# Nanobody substitutions against a DsrE/DsrF/TusD sulfur relay protein

The target is a DsrE/DsrF/TusD sulfur relay family protein from Undibacterium umbellatum.

Target sequence: MNALFILNAAPYGSELTYNGLRLAAALAKRQHNHVRVYLMGDAVNTANAHQKQLANHANLLPLLQELMGDVSGQVAACGSCMDVRGLQAEDMLGGIHRGTLEELADWSEWADKFMVF

Starting nanobody, numbered sequentially along the chain: EVQLQESGGGLVQAGGSLRLSCAASGRTFSILAMGWFRQAPGKEREFVAEIWLRSGITYYADSVKGRFTISRDNAKNTVYLQMNSLKPEDTAVYYCAAIDRYRGGYAYWGQGTQVTVSS

A model of the two together, with the target as the first chain:
């Protein structure tokens, strides 16, 4: 199964991006599943490598790292969404690339299922 | 079905260049992306490069960025891997593979072509 996750919600103050990443990670662990994650809007902040772990708070970076750990898992962050938020490529977790709308269209044609959070 | 045929492998000295080709035939209209993988003796098969045929968007493994370039000729249903600044560590069997609209992941694979980089 080819699954595309489009995440819009901010990484904190909402559970949407957290729950999207949890489902993406769970699907990626199953045989014959291929998972791609596209971060849009405030969700691009999820991939900021400068985030600090706070006690008793969920850390979304390990979920992203898990998804990038194999050839079938890819994570992209919307480039214009990064720009308006002052995020540069060097601010982002390694393995996450600057994406375009044309790339999202490619991934949308690839997907058997896609989910928006 | 789709068939993939690699060509262009061979022996080359370190620092040299080689160009691999992969021609697709059969029901090629369903192919969304094509890519290259390699497998060295005693190692797992690893991703090298991928190109999406409609957009031309490319992806590379970190180990080959800046040295390898994937390109396409959609009229010929062919993708190319230009390999520059070759190192002995690039020695492997190189496989062409294709992502199909109707099947998960890389559904079609070529038989492979040997690339040997001597010091």
């Amino acid at each position: 199964m080819n699954a595309l996750f489009i995440l819009n919600a901010a990484p904190y103050g909402s559970e949407l991006t957290y729950n999207g990443l949890r489902l993406a990670a769970a699907l990626a662990k199953r045989q014959h599943n291929h998972v791609r994650v596209y971060l849009m809007g405030d969700a691009v902040n999820t991939a900021n490598a400068h985030q600090k772990q706070l006690a008793n708070h969920a850390n979304l970076l390990p979920l992203l790292q898990e998804l990038m750990g194999d050839v079938s898992g890819q994570v992209a962050a919307c480039g214009s969404c990064m720009d308006v938020r002052g995020l540069q490529a060097e601010d982002m977790l390694g393995g996450i690339h600057r994406g375009t709308l044309e790339e999202l269209a490619d991934w949308s044609e690839w997907a058997d299922k896609f989910m928006v959070f | 079905e789709v068939q993939l045929q690699e060509s262009g492998g061979g022996l080359v000295q370190a620092g040299g260049s080689l160009r691999l080709s992969c021609a697709a035939s059969g029901r090629t209209f369903s192919i969304l992306a094509m890519g290259w993988f390699r497998q060295a003796p005693g190692k797992e098969r690893e991703f090298v490069a991928e190109i999406w045929l409609r957009s031309g968007i490319t992806y590379y493994a970190d180990s080959v960025k800046g040295r390898f370039t994937i390109s396409r000729d959609n009229a010929k249903n062919t993708v190319y891997l230009q390999m520059n600044s070759l190192k002995p560590e690039d020695t492997a069997v190189y496989y062409c593979a294709a992502i199909d609209r109707y099947r998960g992941g890389y559904a079609y694979w070529g038989q492979g072509t040997q690339v040997t980089v001597s010091s």

All structures and binding effects here are predicted by computation, not measured in a laboratory.

## The CDR2 loop

What does R54S/Y59G do to the starting design? In the binder's CDR2, Arg54 forms a salt bridge with target Glu109, while Tyr59 lies against target His97 and Glu103, hydrogen bonding to the latter. The variant is predicted to bind far worse, with no reliable placement on the target. Both substitutions remove polar contacts, and either could be responsible.

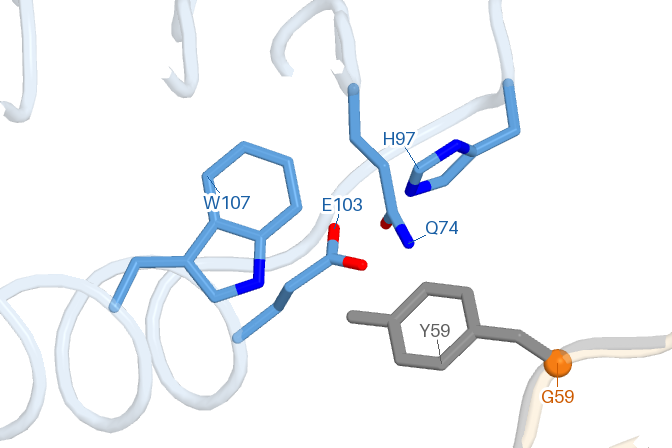
Y59G overlaid on the earlier pose, with the old side chain gray, the new residue orange, and target His97, Glu103 and Trp107 blue. Throughout, dashed lines are the polar contacts of just the one model drawn; a bond that most other predictions lack is treated as absent in the text.

How does S55R fare? Binder Ser55 touches target Glu102 and hydrogen bonds to target Asp106. The predicted loss is large, and the complex becomes uncertain. Arginine's charge complements these acids, but the site probably needs serine's short reach.

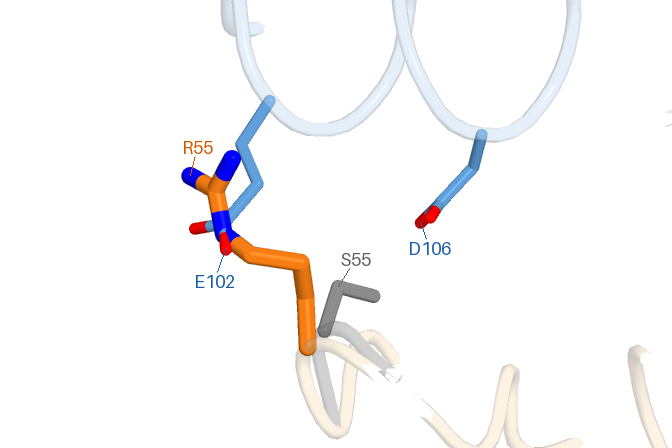
S55R overlaid on the earlier pose, beside target Glu102 and Asp106.

What if Y59P replaces the tyrosine that meets target His97 and Glu103? This trial is far inferior by the score and yields no dependable pose. Proline has no hydroxyl to offer Glu103 and may also distort the binder's backbone.

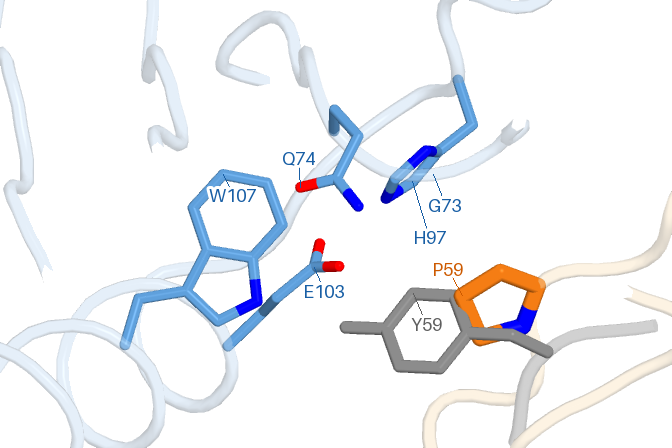
Y59P near target His97, Glu103 and Trp107.

## CDR1, CDR3 and the target's Asp106 to Trp110 helix

What follows from W52F/I99L? Binder Trp52 in CDR2 rests on target Asp106, Trp107 and Trp110, while Ile99 in CDR3 only grazes target Arg36 and Trp110. The pair is predicted to bind better and becomes the best design so far. Phe52 keeps the Asp106 and Trp110 contacts, and Leu99 settles against Trp110.

The pose also shifts. Binder Glu50 gains a salt bridge to target Arg36, binder Tyr59 reaches target Trp107, and binder Leu32 moves from target Trp110 to Glu109. Binder Arg54 loses its salt bridge, and binder Ile57 leaves target Glu102. A smaller ring may allow this reseating, but neither substitution can be credited alone.

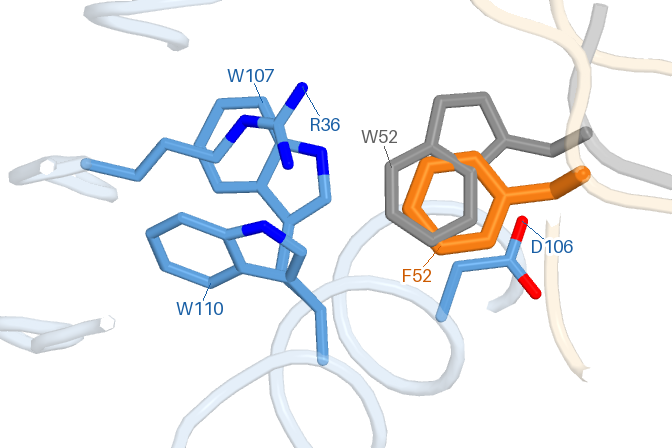
W52F among target Arg36, Asp106, Trp107 and Trp110.

Starting from that design, what is the effect of S55T/R101S? Binder Ser55 still bonds to target Asp106, and Arg101 in CDR3 now makes a salt bridge with target Glu109. The pair is expected to hurt badly, leaving the binding mode unresolved. Threonine's extra methyl could crowd the site, or the missing charge at 101 could matter more.

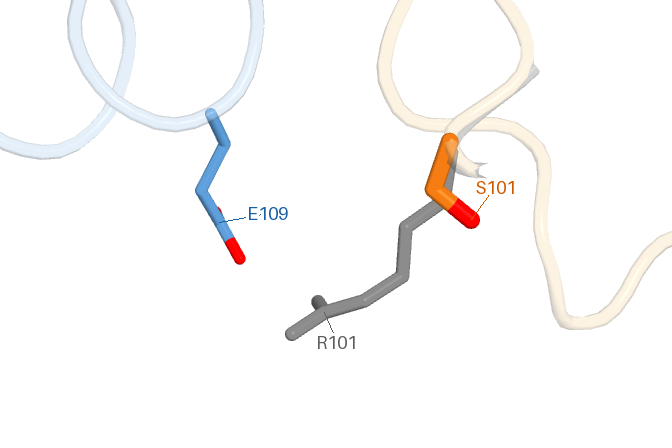
R101S overlaid on the earlier pose, beside target Glu109.

Does the shape change in L32I matter? Leu32, in the binder's CDR1, leans on target Glu109. The result is a predicted gain, and Ile32 joins Phe52 and Leu99 in the best design so far. Isoleucine touches the same glutamate, so the contacts do not explain the difference, though branching nearer the backbone might steady the loop.

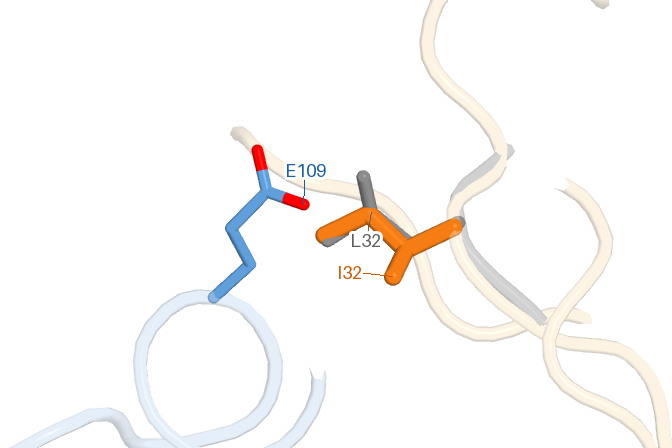
L32I beside target Glu109.

How does the polar pair I32T/L99K compare? Binder Ile32 contacts target Glu109, and binder Leu99 contacts target Trp110. The variant is about level by the score and is not kept. Thr32 only brushes target Glu109 and Trp110, whereas Lys99 touches target Asn2 and Trp110 and forms a salt bridge with target Asp112. Binder Phe37 and Tyr106 also reach target His34, and binder Phe52 reaches target Trp107. Gains around lysine may offset looser packing at threonine.

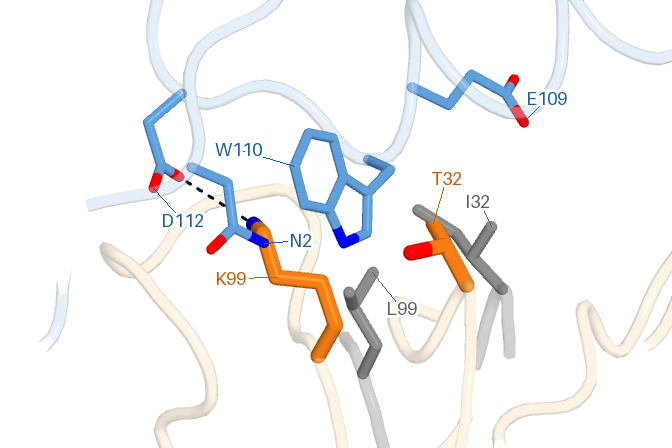
I32T/L99K with target Asn2, Glu109, Trp110 and Asp112.

## The aromatic positions in CDR2

Can leucine stand in for the ring in F52L? Binder Phe52 sits against target Asp106 and Trp110. The substitution brings a large predicted loss, and no convincing complex emerges. Leucine is hydrophobic too, so this site probably also wants a broad, flat face beside the target's tryptophan.

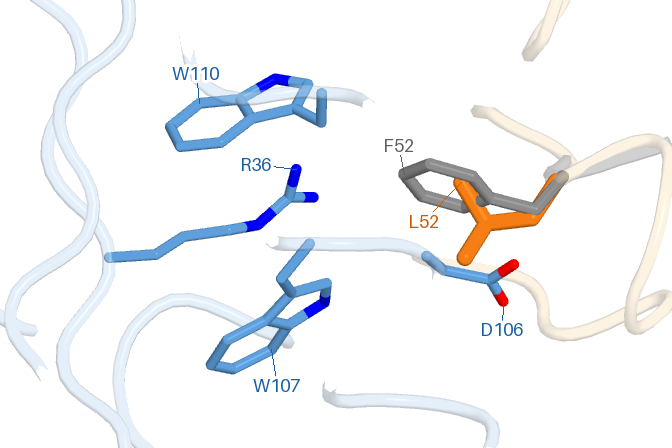
F52L overlaid on the earlier pose, near target Asp106, Trp107 and Trp110.

What happens when Y59F removes a single hydroxyl? Binder Tyr59 now lies against target Gly73 and Trp107 and hydrogen bonds to target Glu103 and Trp107. The variant is predicted to bind much worse, and its position is uncertain. Because the ring remains, the hydroxyl's hydrogen bonding appears central here.

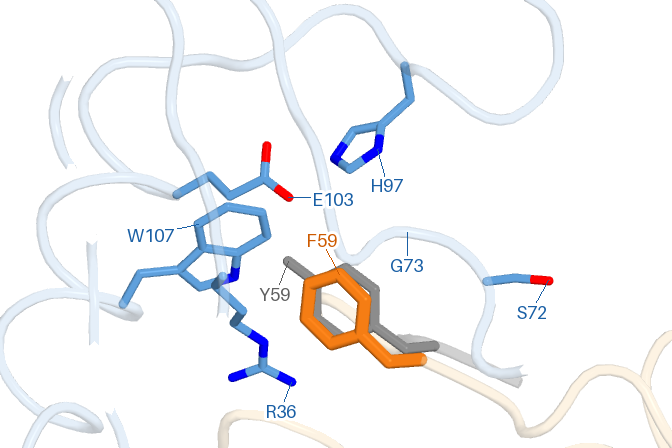
Y59F near target Gly73, Glu103 and Trp107.

What comes of F52Y/L99N? Binder Phe52 and Leu99 both touch target Trp110, and Phe52 also meets target Asp106. This pair is far inferior by the score, with no trustworthy pose. Tyrosine may bury an unpartnered hydroxyl, and asparagine offers little nonpolar surface to the tryptophan, but the trial cannot separate these effects.

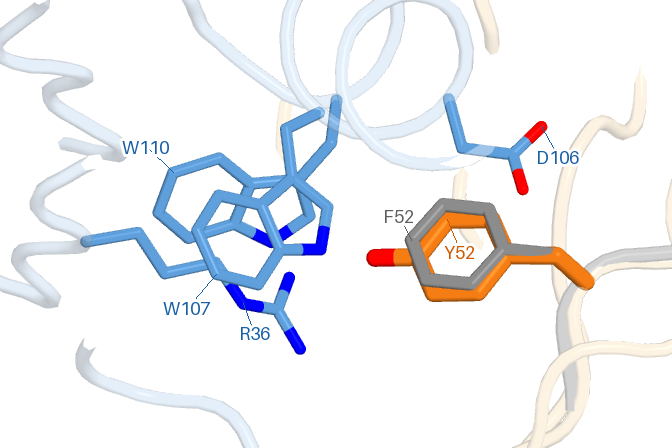
F52Y overlaid on the earlier pose, near target Asp106, Trp107 and Trp110.

Do hydrophobic side chains serve in Y59I/R101L? Binder Tyr59 hydrogen bonds to target Glu103 and Trp107, and binder Arg101 pairs with target Glu109. The predicted loss is severe, and the nanobody finds no settled position. Neither replacement can make those polar interactions. Given Y59F, position 59 alone could account for the result.

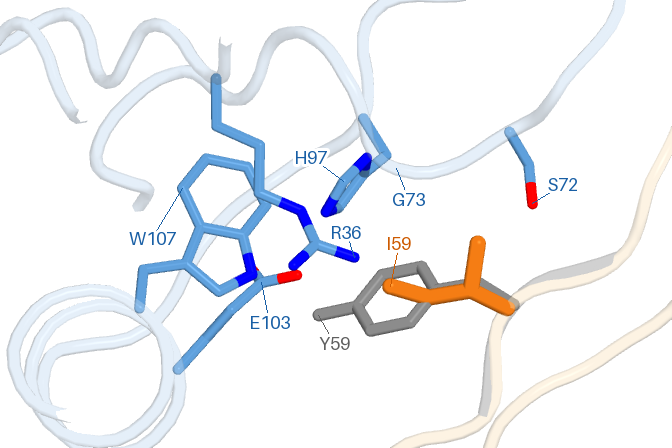
Y59I overlaid on the earlier pose, near target Gly73, Glu103 and Trp107.

## Around the target's charged residues

Where does S55L/R101I lead? Binder Ser55 bonds to target Asp106, and binder Arg101 to target Glu109. The substitutions are expected to hurt greatly, and the modelled complex is unreliable. Both put hydrocarbon where an acid had a polar partner, a plausible cost that cannot be divided between them.

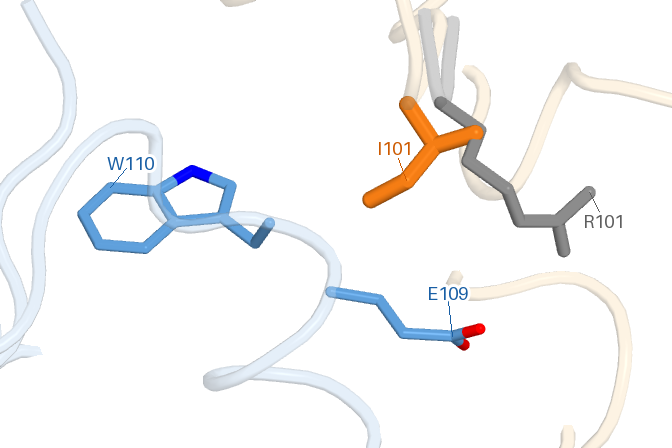
R101I overlaid on the earlier pose, near target Glu109 and Trp110.

What about S55G/I57L? Binder Ser55 meets target Glu102 and Asp106, while nearby Ile57 in CDR2 rests on target Glu103. The variant is predicted to bind far worse and lacks a clear pose. Glycine gives up the hydroxyl and may loosen the loop, so small size is perhaps insufficient at 55, although leucine's altered shape could also contribute.

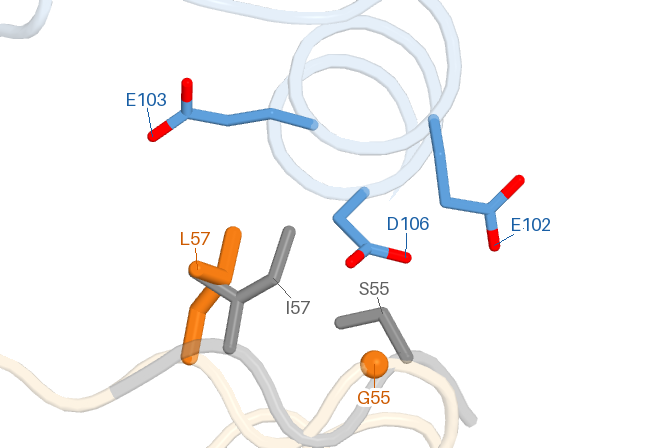
S55G/I57L near target Glu102, Glu103 and Asp106.

How do the large side chains of E50W/Y59R fare? Glu50 in the binder's CDR2 pairs with target Arg36, and binder Tyr59 bonds to target Glu103 and Trp107. A large predicted loss follows, without a credible binding arrangement. Tryptophan removes the charge that complements Arg36, and flexible arginine probably cannot reproduce tyrosine's ring and hydroxyl geometry. Either might suffice.

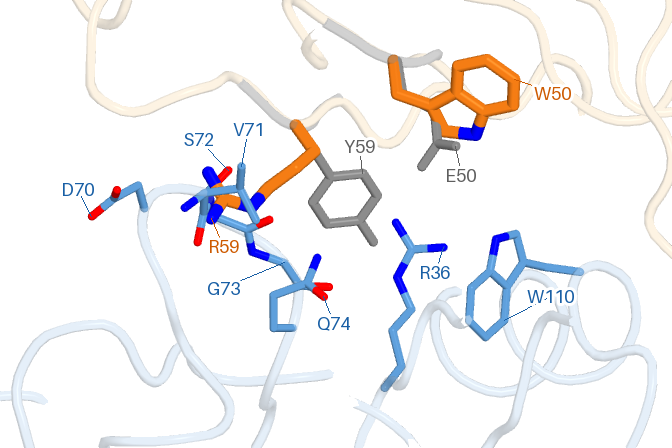
E50W/Y59R overlaid on the earlier pose, near target Arg36, Val71, Ser72 and Gly73.

What is the effect of F52Y/R54D? Binder Phe52 contacts target Asp106 and Trp110, while binder Arg54 now only skims target Glu102. By the score this is much inferior, and the pose is again in doubt. Aspartate may be repelled by the acidic helix. Tyr52 is also suspect, having appeared in another large loss, but neither trial isolates it.

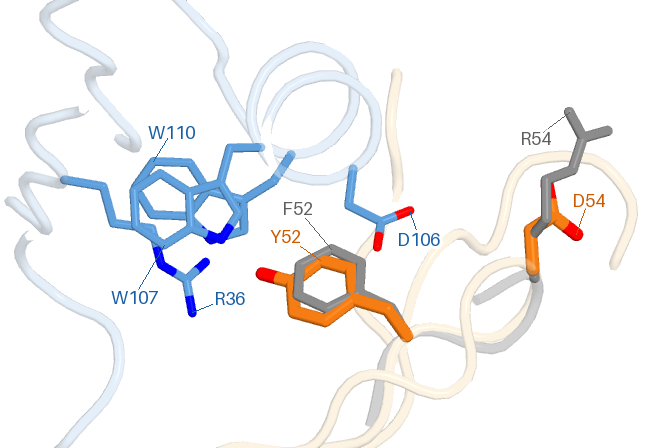
F52Y/R54D overlaid on the earlier pose, near target Asp106, Trp107 and Trp110.

## Side-chain size at the helix face

How much does one carbon matter in I57V? Binder Ile57 lies against target Glu103. The substitution is expected to hurt a great deal. Val57 loses that contact and only just reaches target Asp106. Isoleucine's extra length probably supplies useful packing, though the loss is large for so modest a change in contacts.

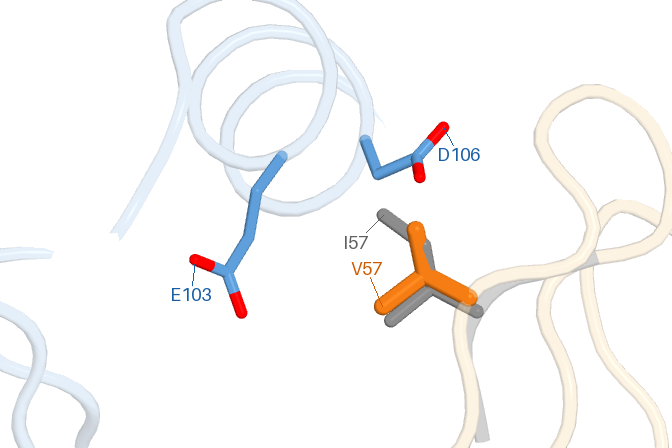
I57V near target Glu103 and Asp106.

Can histidine take serine's place in S55H? Binder Ser55 touches target Glu102 and hydrogen bonds to target Asp106. This variant is predicted to bind far worse. His55 keeps the Glu102 contact but loses the hydrogen bond, and a new bond from binder Asp62 to the backbone of target Ser72 does not compensate. The site seems to need a compact, precisely placed hydroxyl.

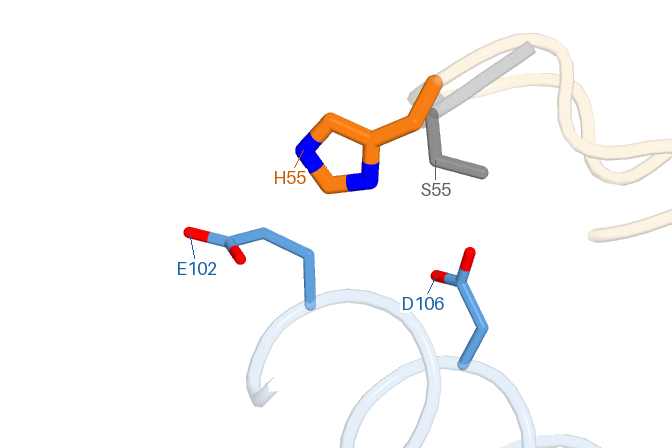
S55H beside target Glu102 and Asp106.

What does shortening the side chain do in L99V? Binder Leu99 rests on target Trp110. The outcome is a predicted gain, and the substitution is kept. Val99 still touches Trp110, while binder Phe37 and Tyr106 gain contact with target His34 and binder Phe52 with target Trp107. Valine may let the surfaces seat more closely. However, the same contacts appeared with I32T/L99K without a net gain, so they are an incomplete explanation.

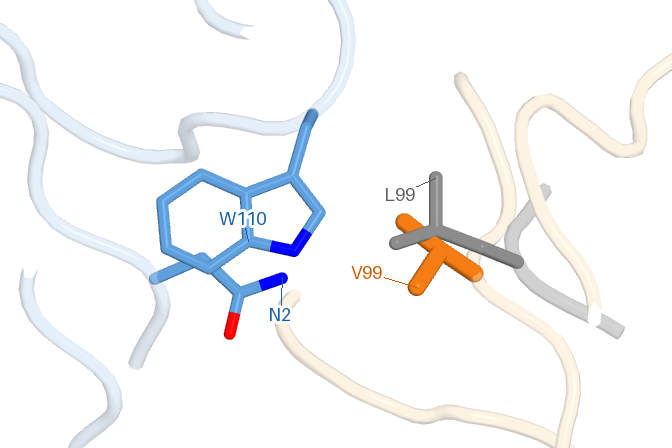
L99V near target Asn2 and Trp110.

## The interface as a whole

The best design overall carries L32I/W52F/I99V. It is far superior to the start by the score, and its interface is predicted with confidence.

Final sequence: EVQLQESGGGLVQAGGSLRLSCAASGRTFSIIAMGWFRQAPGKEREFVAEIFLRSGITYYADSVKGRFTISRDNAKNTVYLQMNSLKPEDTAVYYCAAVDRYRGGYAYWGQGTQVTVSS

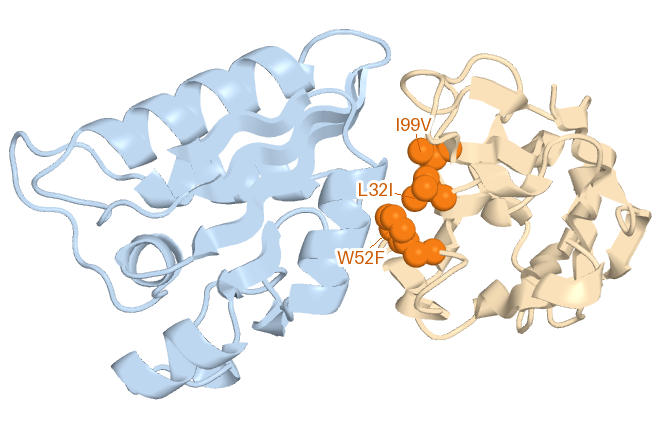
The final complex, with the target pale blue, the binder pale orange, and side chains that differ from the start as orange spheres.

The predictions favor a binder that covers the target's Trp107 and Trp110 while giving the surrounding acids polar partners. Single substitutions give the clearest guidance, mostly in the binder's CDR2: an aromatic ring at 52, serine at 55 for target Asp106, isoleucine at 57 against target Glu103, and tyrosine at 59 for target Glu103 and Trp107. Outside that loop, isoleucine at binder position 32 and valine at 99 are each preferred to leucine.

The salt bridges from binder Glu50 to target Arg36 and from binder Arg101 to target Glu109 look worth keeping, although those positions change only in paired substitutions. Untested support comes from binder Phe37 and Tyr106 at target His34, binder Phe47 at target Val71, and the backbones of binder Tyr60 and Gly105 at target Ser72 and Asp112, respectively.

The predictions argue against bulk at binder position 55, a shorter side chain at 57, losing the hydroxyl at 59, and leucine or possibly tyrosine at 52. At these positions, even conservative substitutions can carry a large predicted cost.